# Mutating an antibody Fv against a bacterial Clan AA aspartic protease

The starting design is an antibody Fv modeled against the strands and adjoining loops of a bacterial Clan AA aspartic protease. All structures and binding effects here are computed estimates, untested by experiment.

Target: MILTGRIDEKNQLWVSMTVGGLHSKQTIEALIDTGFNGELLLPLQIAIPLGLQLAGAAPYRLADGSISQQMLFTANIGWGTTSRTATVNVVNSDTALIGGGLLHGYILLVDFQKKQLVIKEPGVDEPSPSQPPSKKSKSSTLKKKGGK

Starting design: VH: QVQLQQSDAELVKPGASVKISCKASGYKSTNFAMHWVKQKPEQGLEWIGYIDSGFDDTKYNEKFKGKATLTADKSSSTAYMQLNSLTSEDSAVYFCKMADYDYWGQGTTLTVSS VL: DIVMTQSQKFMSTSLGNRVSVTCKASQNIYFKLAWFQQKPGQSPKTLIYSASFRFSGVPDRFTGSGSGTDFTLTINNVQSEDLAEYFCQQLDPQYLTFGGGTKLEIK

Numbering is sequential along each chain. Antibody residues are marked VH or VL, and unmarked residues belong to the target.

VH Phe55 lies against Thr18, Lys25 and Asn76 through Gly78, while VH Asp57 forms a salt bridge with Lys25. CDR-H3 reaches Met1, Ile2 and Thr81. In CDR-L2, VL Ser50 and VL Ser52 supply hydrogen bonds around Thr4 and Gln116, and VL Ser56 pairs its backbone with that of Asp125.

## Trial 1: VL phenylalanine 31 to threonine and VL serine 50 to aspartate

The pair ranks about level with the start, which remains the working design. In CDR-L1, VL Thr31 still touches Gln116. VL Asp50 keeps the backbone bond to Gln116 but exchanges serine's hydrogen bond to Thr4 for packing against Thr4 and Val118. The pose shifts and VL Lys32 now hydrogen-bonds to Thr4, possibly compensating.

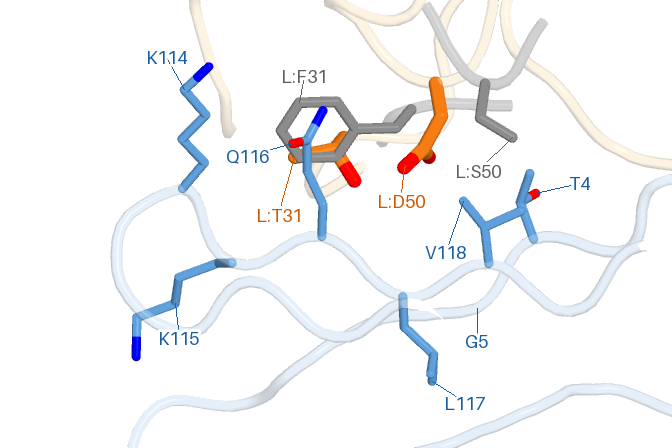
VL serine 50 to aspartate and VL phenylalanine 31 to threonine near Thr4, Gln116 and Val118, with old side chains gray, new ones orange and target residues blue. Throughout, dashed lines are the polar contacts of just the one model drawn; the discussion ignores those that don't recur across predictions.

## Trial 2: VH glycine 54 to serine and VH phenylalanine 55 to threonine

By the model, this variant is far less likely to bind, and it is dropped. In CDR-H2, VH Gly54 only grazes the target, whereas VH Phe55 covers the patch around Thr18 and Ile77. Threonine probably cannot fill the ring's place, but the variant has no reliable pose and neither mutation is tested alone.

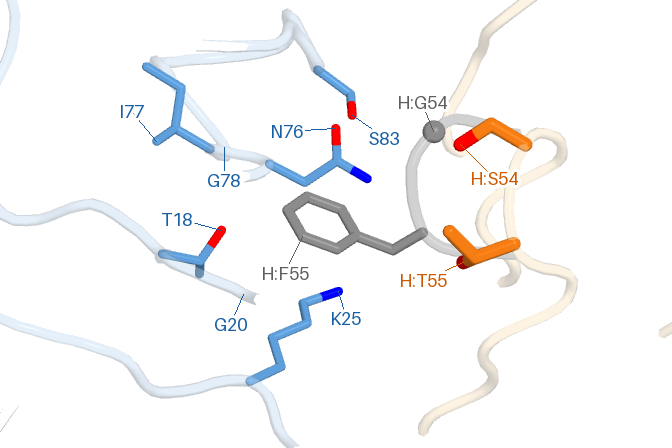
VH phenylalanine 55 to threonine and VH glycine 54 to serine, with Thr18, Lys25, Asn76 and Ile77.

## Trial 3: VH alanine 33 to arginine and VH aspartate 102 to proline

This pair ranks better and enters the working design. Both positions contact the target only faintly: VH Arg33 adds Thr18 to alanine's brush with Thr81, and VH Pro102 approaches Ile2 instead of Ser128. Nearby, VH Asp100 gains a backbone-to-backbone hydrogen bond with Ile2 and VH Tyr101 meets Thr81, although VL Tyr49 loses its bond to Lys120. Proline may steady CDR-H3, but the credit cannot be divided.

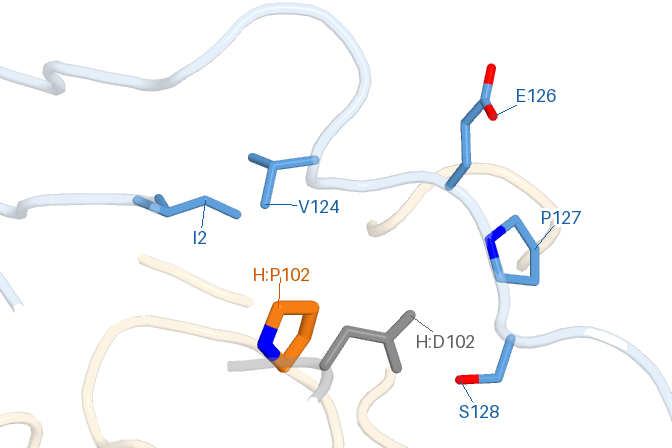
VH aspartate 102 to proline, with Ile2, Val124 and Ser128.

## Trial 4: VL serine 50 to glycine

The mutation ranks worse and is not kept. Glycine preserves the backbone bond to Gln116 but has no hydroxyl for Thr4, and VL Ser52 also loses its bond to Gln116. Unlike in trial 1, no replacement bond to Thr4 appears, which may explain the difference.

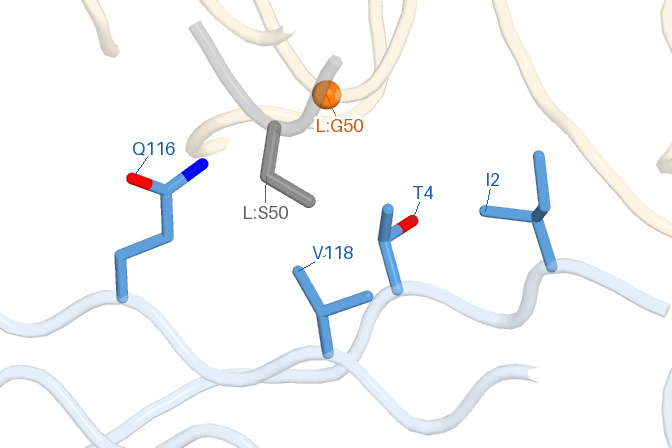
VL serine 50 to glycine, with Thr4, Gln116 and Val118.

## Trial 5: VH asparagine 31 to glutamine and VH aspartate 57 to tyrosine

Binding becomes far less likely in the model, so the working design stands. The longer VH Gln31 touches Ser83 without asparagine's hydrogen bond to its backbone. VH Tyr57 rests against Lys25 but, being neutral, cannot keep the salt bridge. The lost charge pair is a plausible cause, though it is not isolated.

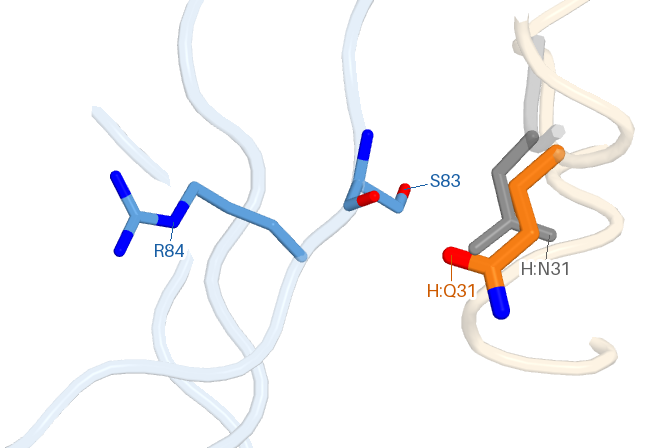
VH asparagine 31 to glutamine, with Ser83 and Arg84.

## Trial 6: VH aspartate 100 to tryptophan and VL serine 52 to methionine

The variant ranks far worse and is set aside. VH Trp100 retains the backbone bond to Ile2 and the contacts with Gly80 and Thr81, and adds Leu3. VL Met52 lies against Lys114 and Gln116 but gives up serine's hydrogen bond to Gln116. Either site may prefer a small polar residue to added hydrophobic bulk.

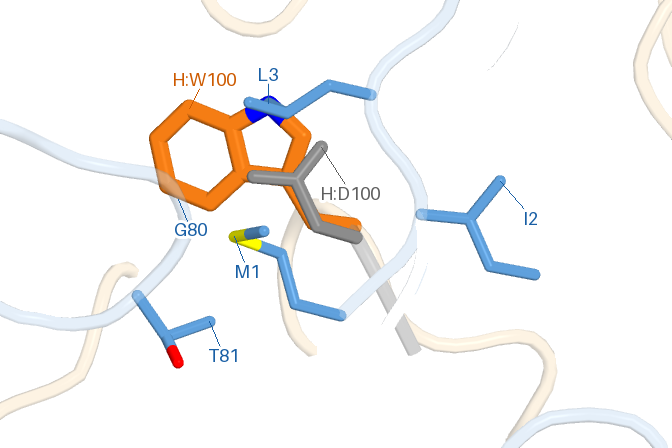
VH aspartate 100 to tryptophan, with Ile2, Leu3, Gly80 and Thr81.

## Trial 7: VH tyrosine 103 to proline and VL phenylalanine 55 to tyrosine

The ranking hardly moves, and neither mutation is carried forward. Proline removes the hydrogen bond from VH Tyr103 to the Val124 backbone. VL Tyr55 meets Asp125 as phenylalanine does, and VL Tyr49 joins it there. The lost bond appears dispensable or offset.

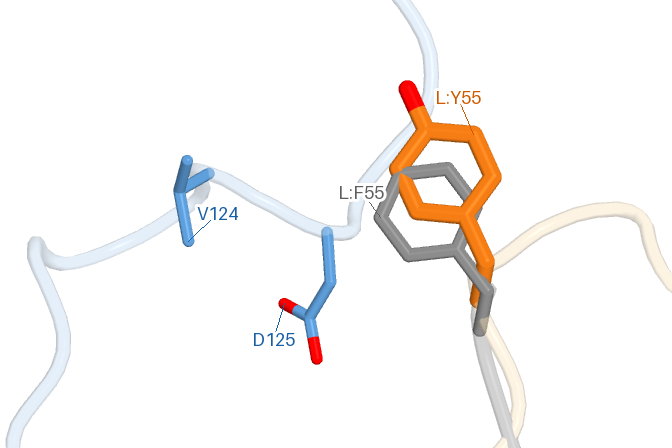
VL phenylalanine 55 to tyrosine near Val124 and Asp125, with the old binder overlaid on the new pose.

## Trial 8: VL phenylalanine 31 to aspartate

The model rates this variant less likely to bind, so phenylalanine stays. Its ring spans Lys114, Lys115 and Gln116, whereas aspartate only skims the surface. An acid might seem suited to two lysines, but no salt bridge forms. Packing probably matters more here, consistent with the tolerated threonine of trial 1, which keeps contact with Gln116.

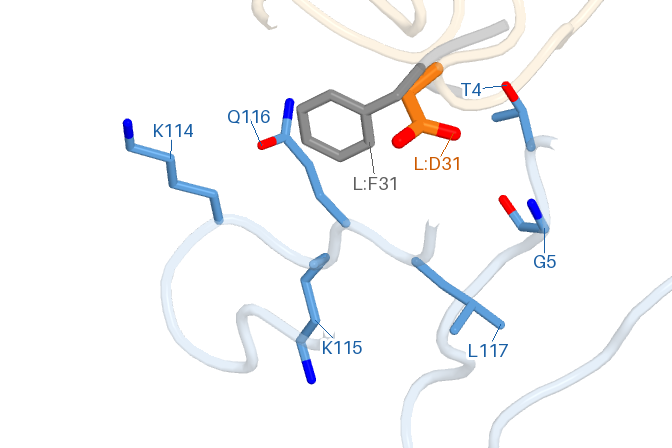
VL phenylalanine 31 to aspartate, with Lys114, Lys115 and Gln116.

## Trial 9: VL phenylalanine 31 to tryptophan and VL serine 50 to tryptophan

Together these rank far worse and are discarded. The model cannot place the variant reliably, so its contacts are unknown. Two large indoles may crowd the area around Thr4 and Gln116, where the working design fits a phenyl ring and a small hydroxyl.

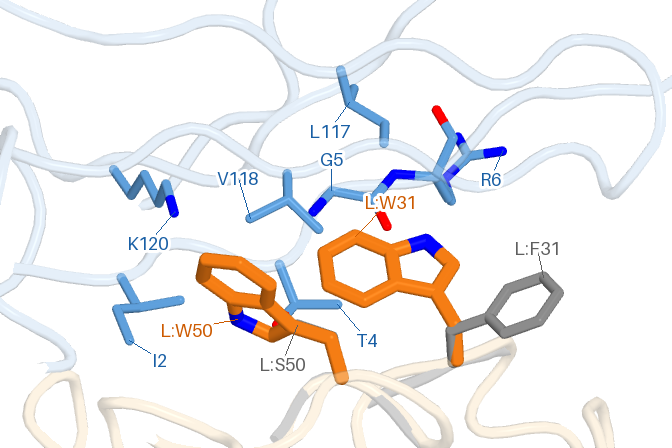
VL phenylalanine 31 to tryptophan and VL serine 50 to tryptophan, overlaid on the earlier design's pose near Thr4, Arg6 and Val118.

## Trial 10: VL phenylalanine 55 to lysine

Lysine leaves the modeled likelihood of binding about the same and is not adopted. It makes only glancing contact with Asp125, where the ring packs, and forms no salt bridge. VL Tyr49 gains contact with Asp125, perhaps covering the loss.

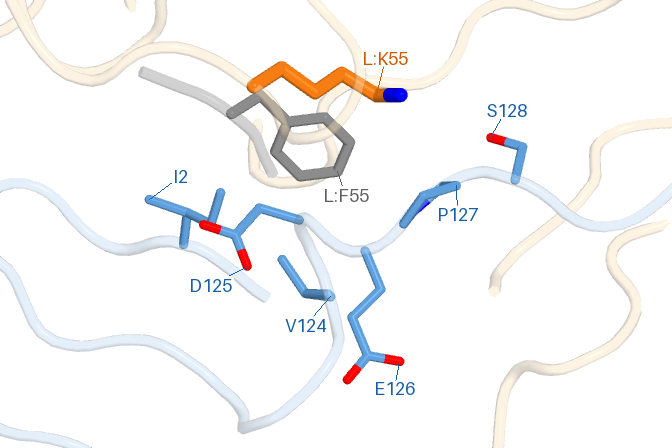
VL phenylalanine 55 to lysine, with Ile2, Asp125 and Glu126.

## Trial 11: VL tyrosine 49 to leucine

The result is roughly a tie, and the working design is unchanged. Both side chains at this framework position sit against Ile2, suggesting that a hydrophobic contact suffices without the ring or hydroxyl.

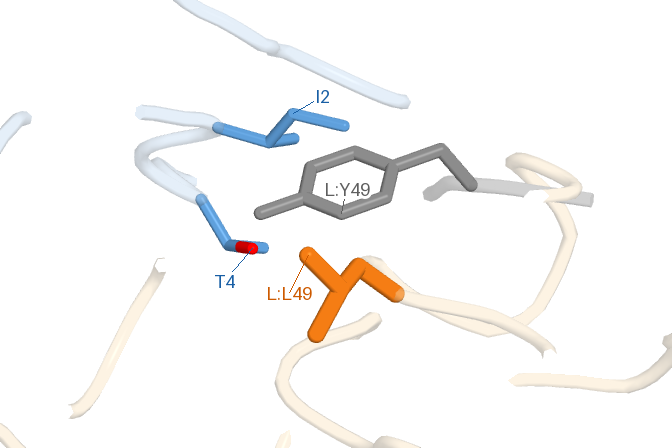
VL tyrosine 49 to leucine, with Ile2 and Thr4.

## Trial 12: VH asparagine 31 to tryptophan

The variant is more likely to bind, by the model, and becomes the working design. Tryptophan loses the hydrogen bond to Ser83 and only brushes Thr81 and Ser83. However, the pose shifts: VH Thr30 pairs backbones with Ser83, and VH Phe32 reaches Thr18. Contacts from VH Phe55 to Gly78, VH Asp100 to Gly80 and VH Tyr101 to Met1 are lost. The benefit seems to come from reseating CDR-H1 more than from the indole's own contacts.

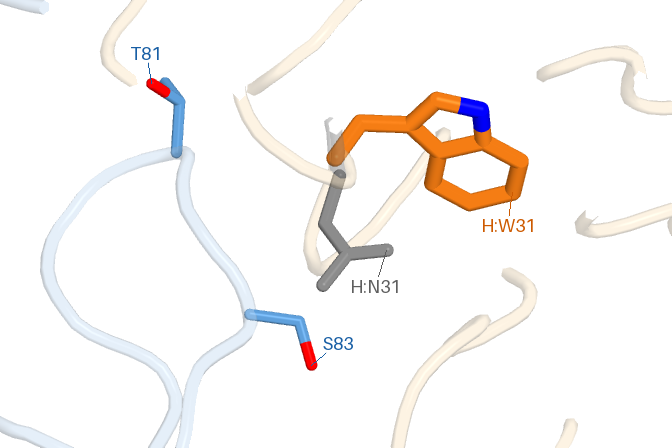
VH asparagine 31 to tryptophan, with Thr81 and Ser83.

## Trial 13: VH alanine 99 to serine

Serine ranks worse, so alanine is retained. Alanine has no persistent target contact here, and serine scarcely reaches Gly80 and Thr81. VH Thr30 loses its packing against Ser83 while VH Phe55 regains Gly78. These small changes do not clearly explain the result.

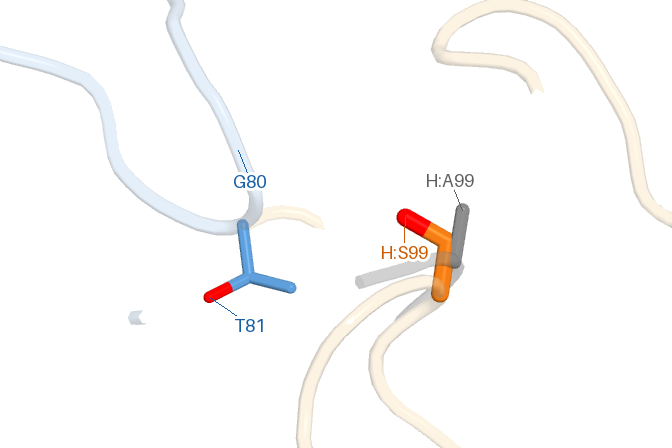
VH alanine 99 to serine, with Gly80 and Thr81.

## Trial 14: VL phenylalanine 55 to leucine

With leucine the design ranks better, and the mutation is kept. It lies against Asp125 as the ring does. Elsewhere, VH Tyr27 gains a hydrogen bond to the Thr82 backbone and VH Asp100 recovers Gly80. Since the tyrosine and lysine variants bring no gain, a compact nonpolar side chain may help indirectly, by letting the Fv settle.

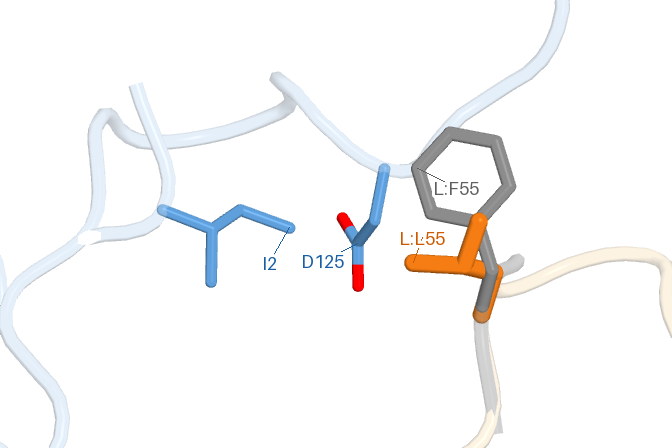
VL phenylalanine 55 to leucine near Ile2 and Asp125, with the old binder overlaid on the new pose.

## The final design

The best design comes from trial 14 and ranks far better than the start, with a confidently predicted interface. It carries VH asparagine 31 to tryptophan, VH alanine 33 to arginine, VH aspartate 102 to proline and VL phenylalanine 55 to leucine.

Final design: VH: QVQLQQSDAELVKPGASVKISCKASGYKSTWFRMHWVKQKPEQGLEWIGYIDSGFDDTKYNEKFKGKATLTADKSSSTAYMQLNSLTSEDSAVYFCKMADYPYWGQGTTLTVSS VL: DIVMTQSQKFMSTSLGNRVSVTCKASQNIYFKLAWFQQKPGQSPKTLIYSASFRLSGVPDRFTGSGSGTDFTLTINNVQSEDLAEYFCQQLDPQYLTFGGGTKLEIK

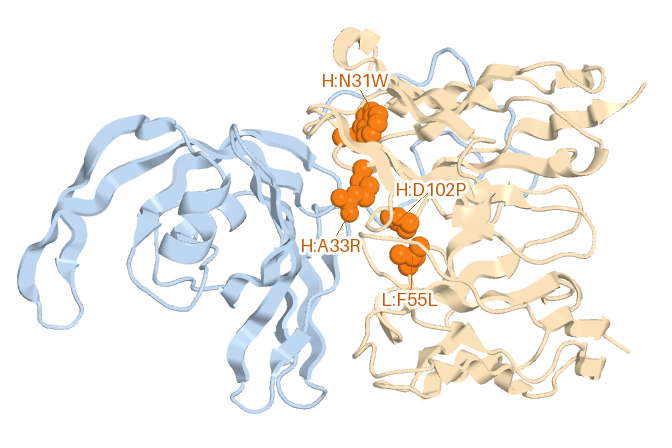
The whole final complex, with the target pale blue, the binder pale orange and side chains that differ from the start as orange spheres.

## What the predictions favor

The favored interface uses backbone pairing: VH Thr30 with Ser83, VH Asp100 with Ile2, and VL Ser56 with Asp125. VH Trp31, VL Leu55 and the combination of VH Arg33 with VH Pro102 appear to help mainly by improving other residues' contacts.

Single mutations support a small hydrogen-bonding side chain at VL 50 facing Thr4, a packing residue such as phenylalanine at VL 31 beside Gln116, and alanine over serine at VH 99. Paired mutations suggest, less firmly, keeping an aromatic ring at VH 55 near Thr18 and Ile77, an acid at VH 57 for Lys25, and small polar residues at VH 100 and VL 52. VL 49 accepts tyrosine or leucine against Ile2.

The predictions argue against adding bulk around Thr4 and Gln116, removing hydrogen bonds there without replacement, and trading packing for charge merely because an opposite charge lies nearby.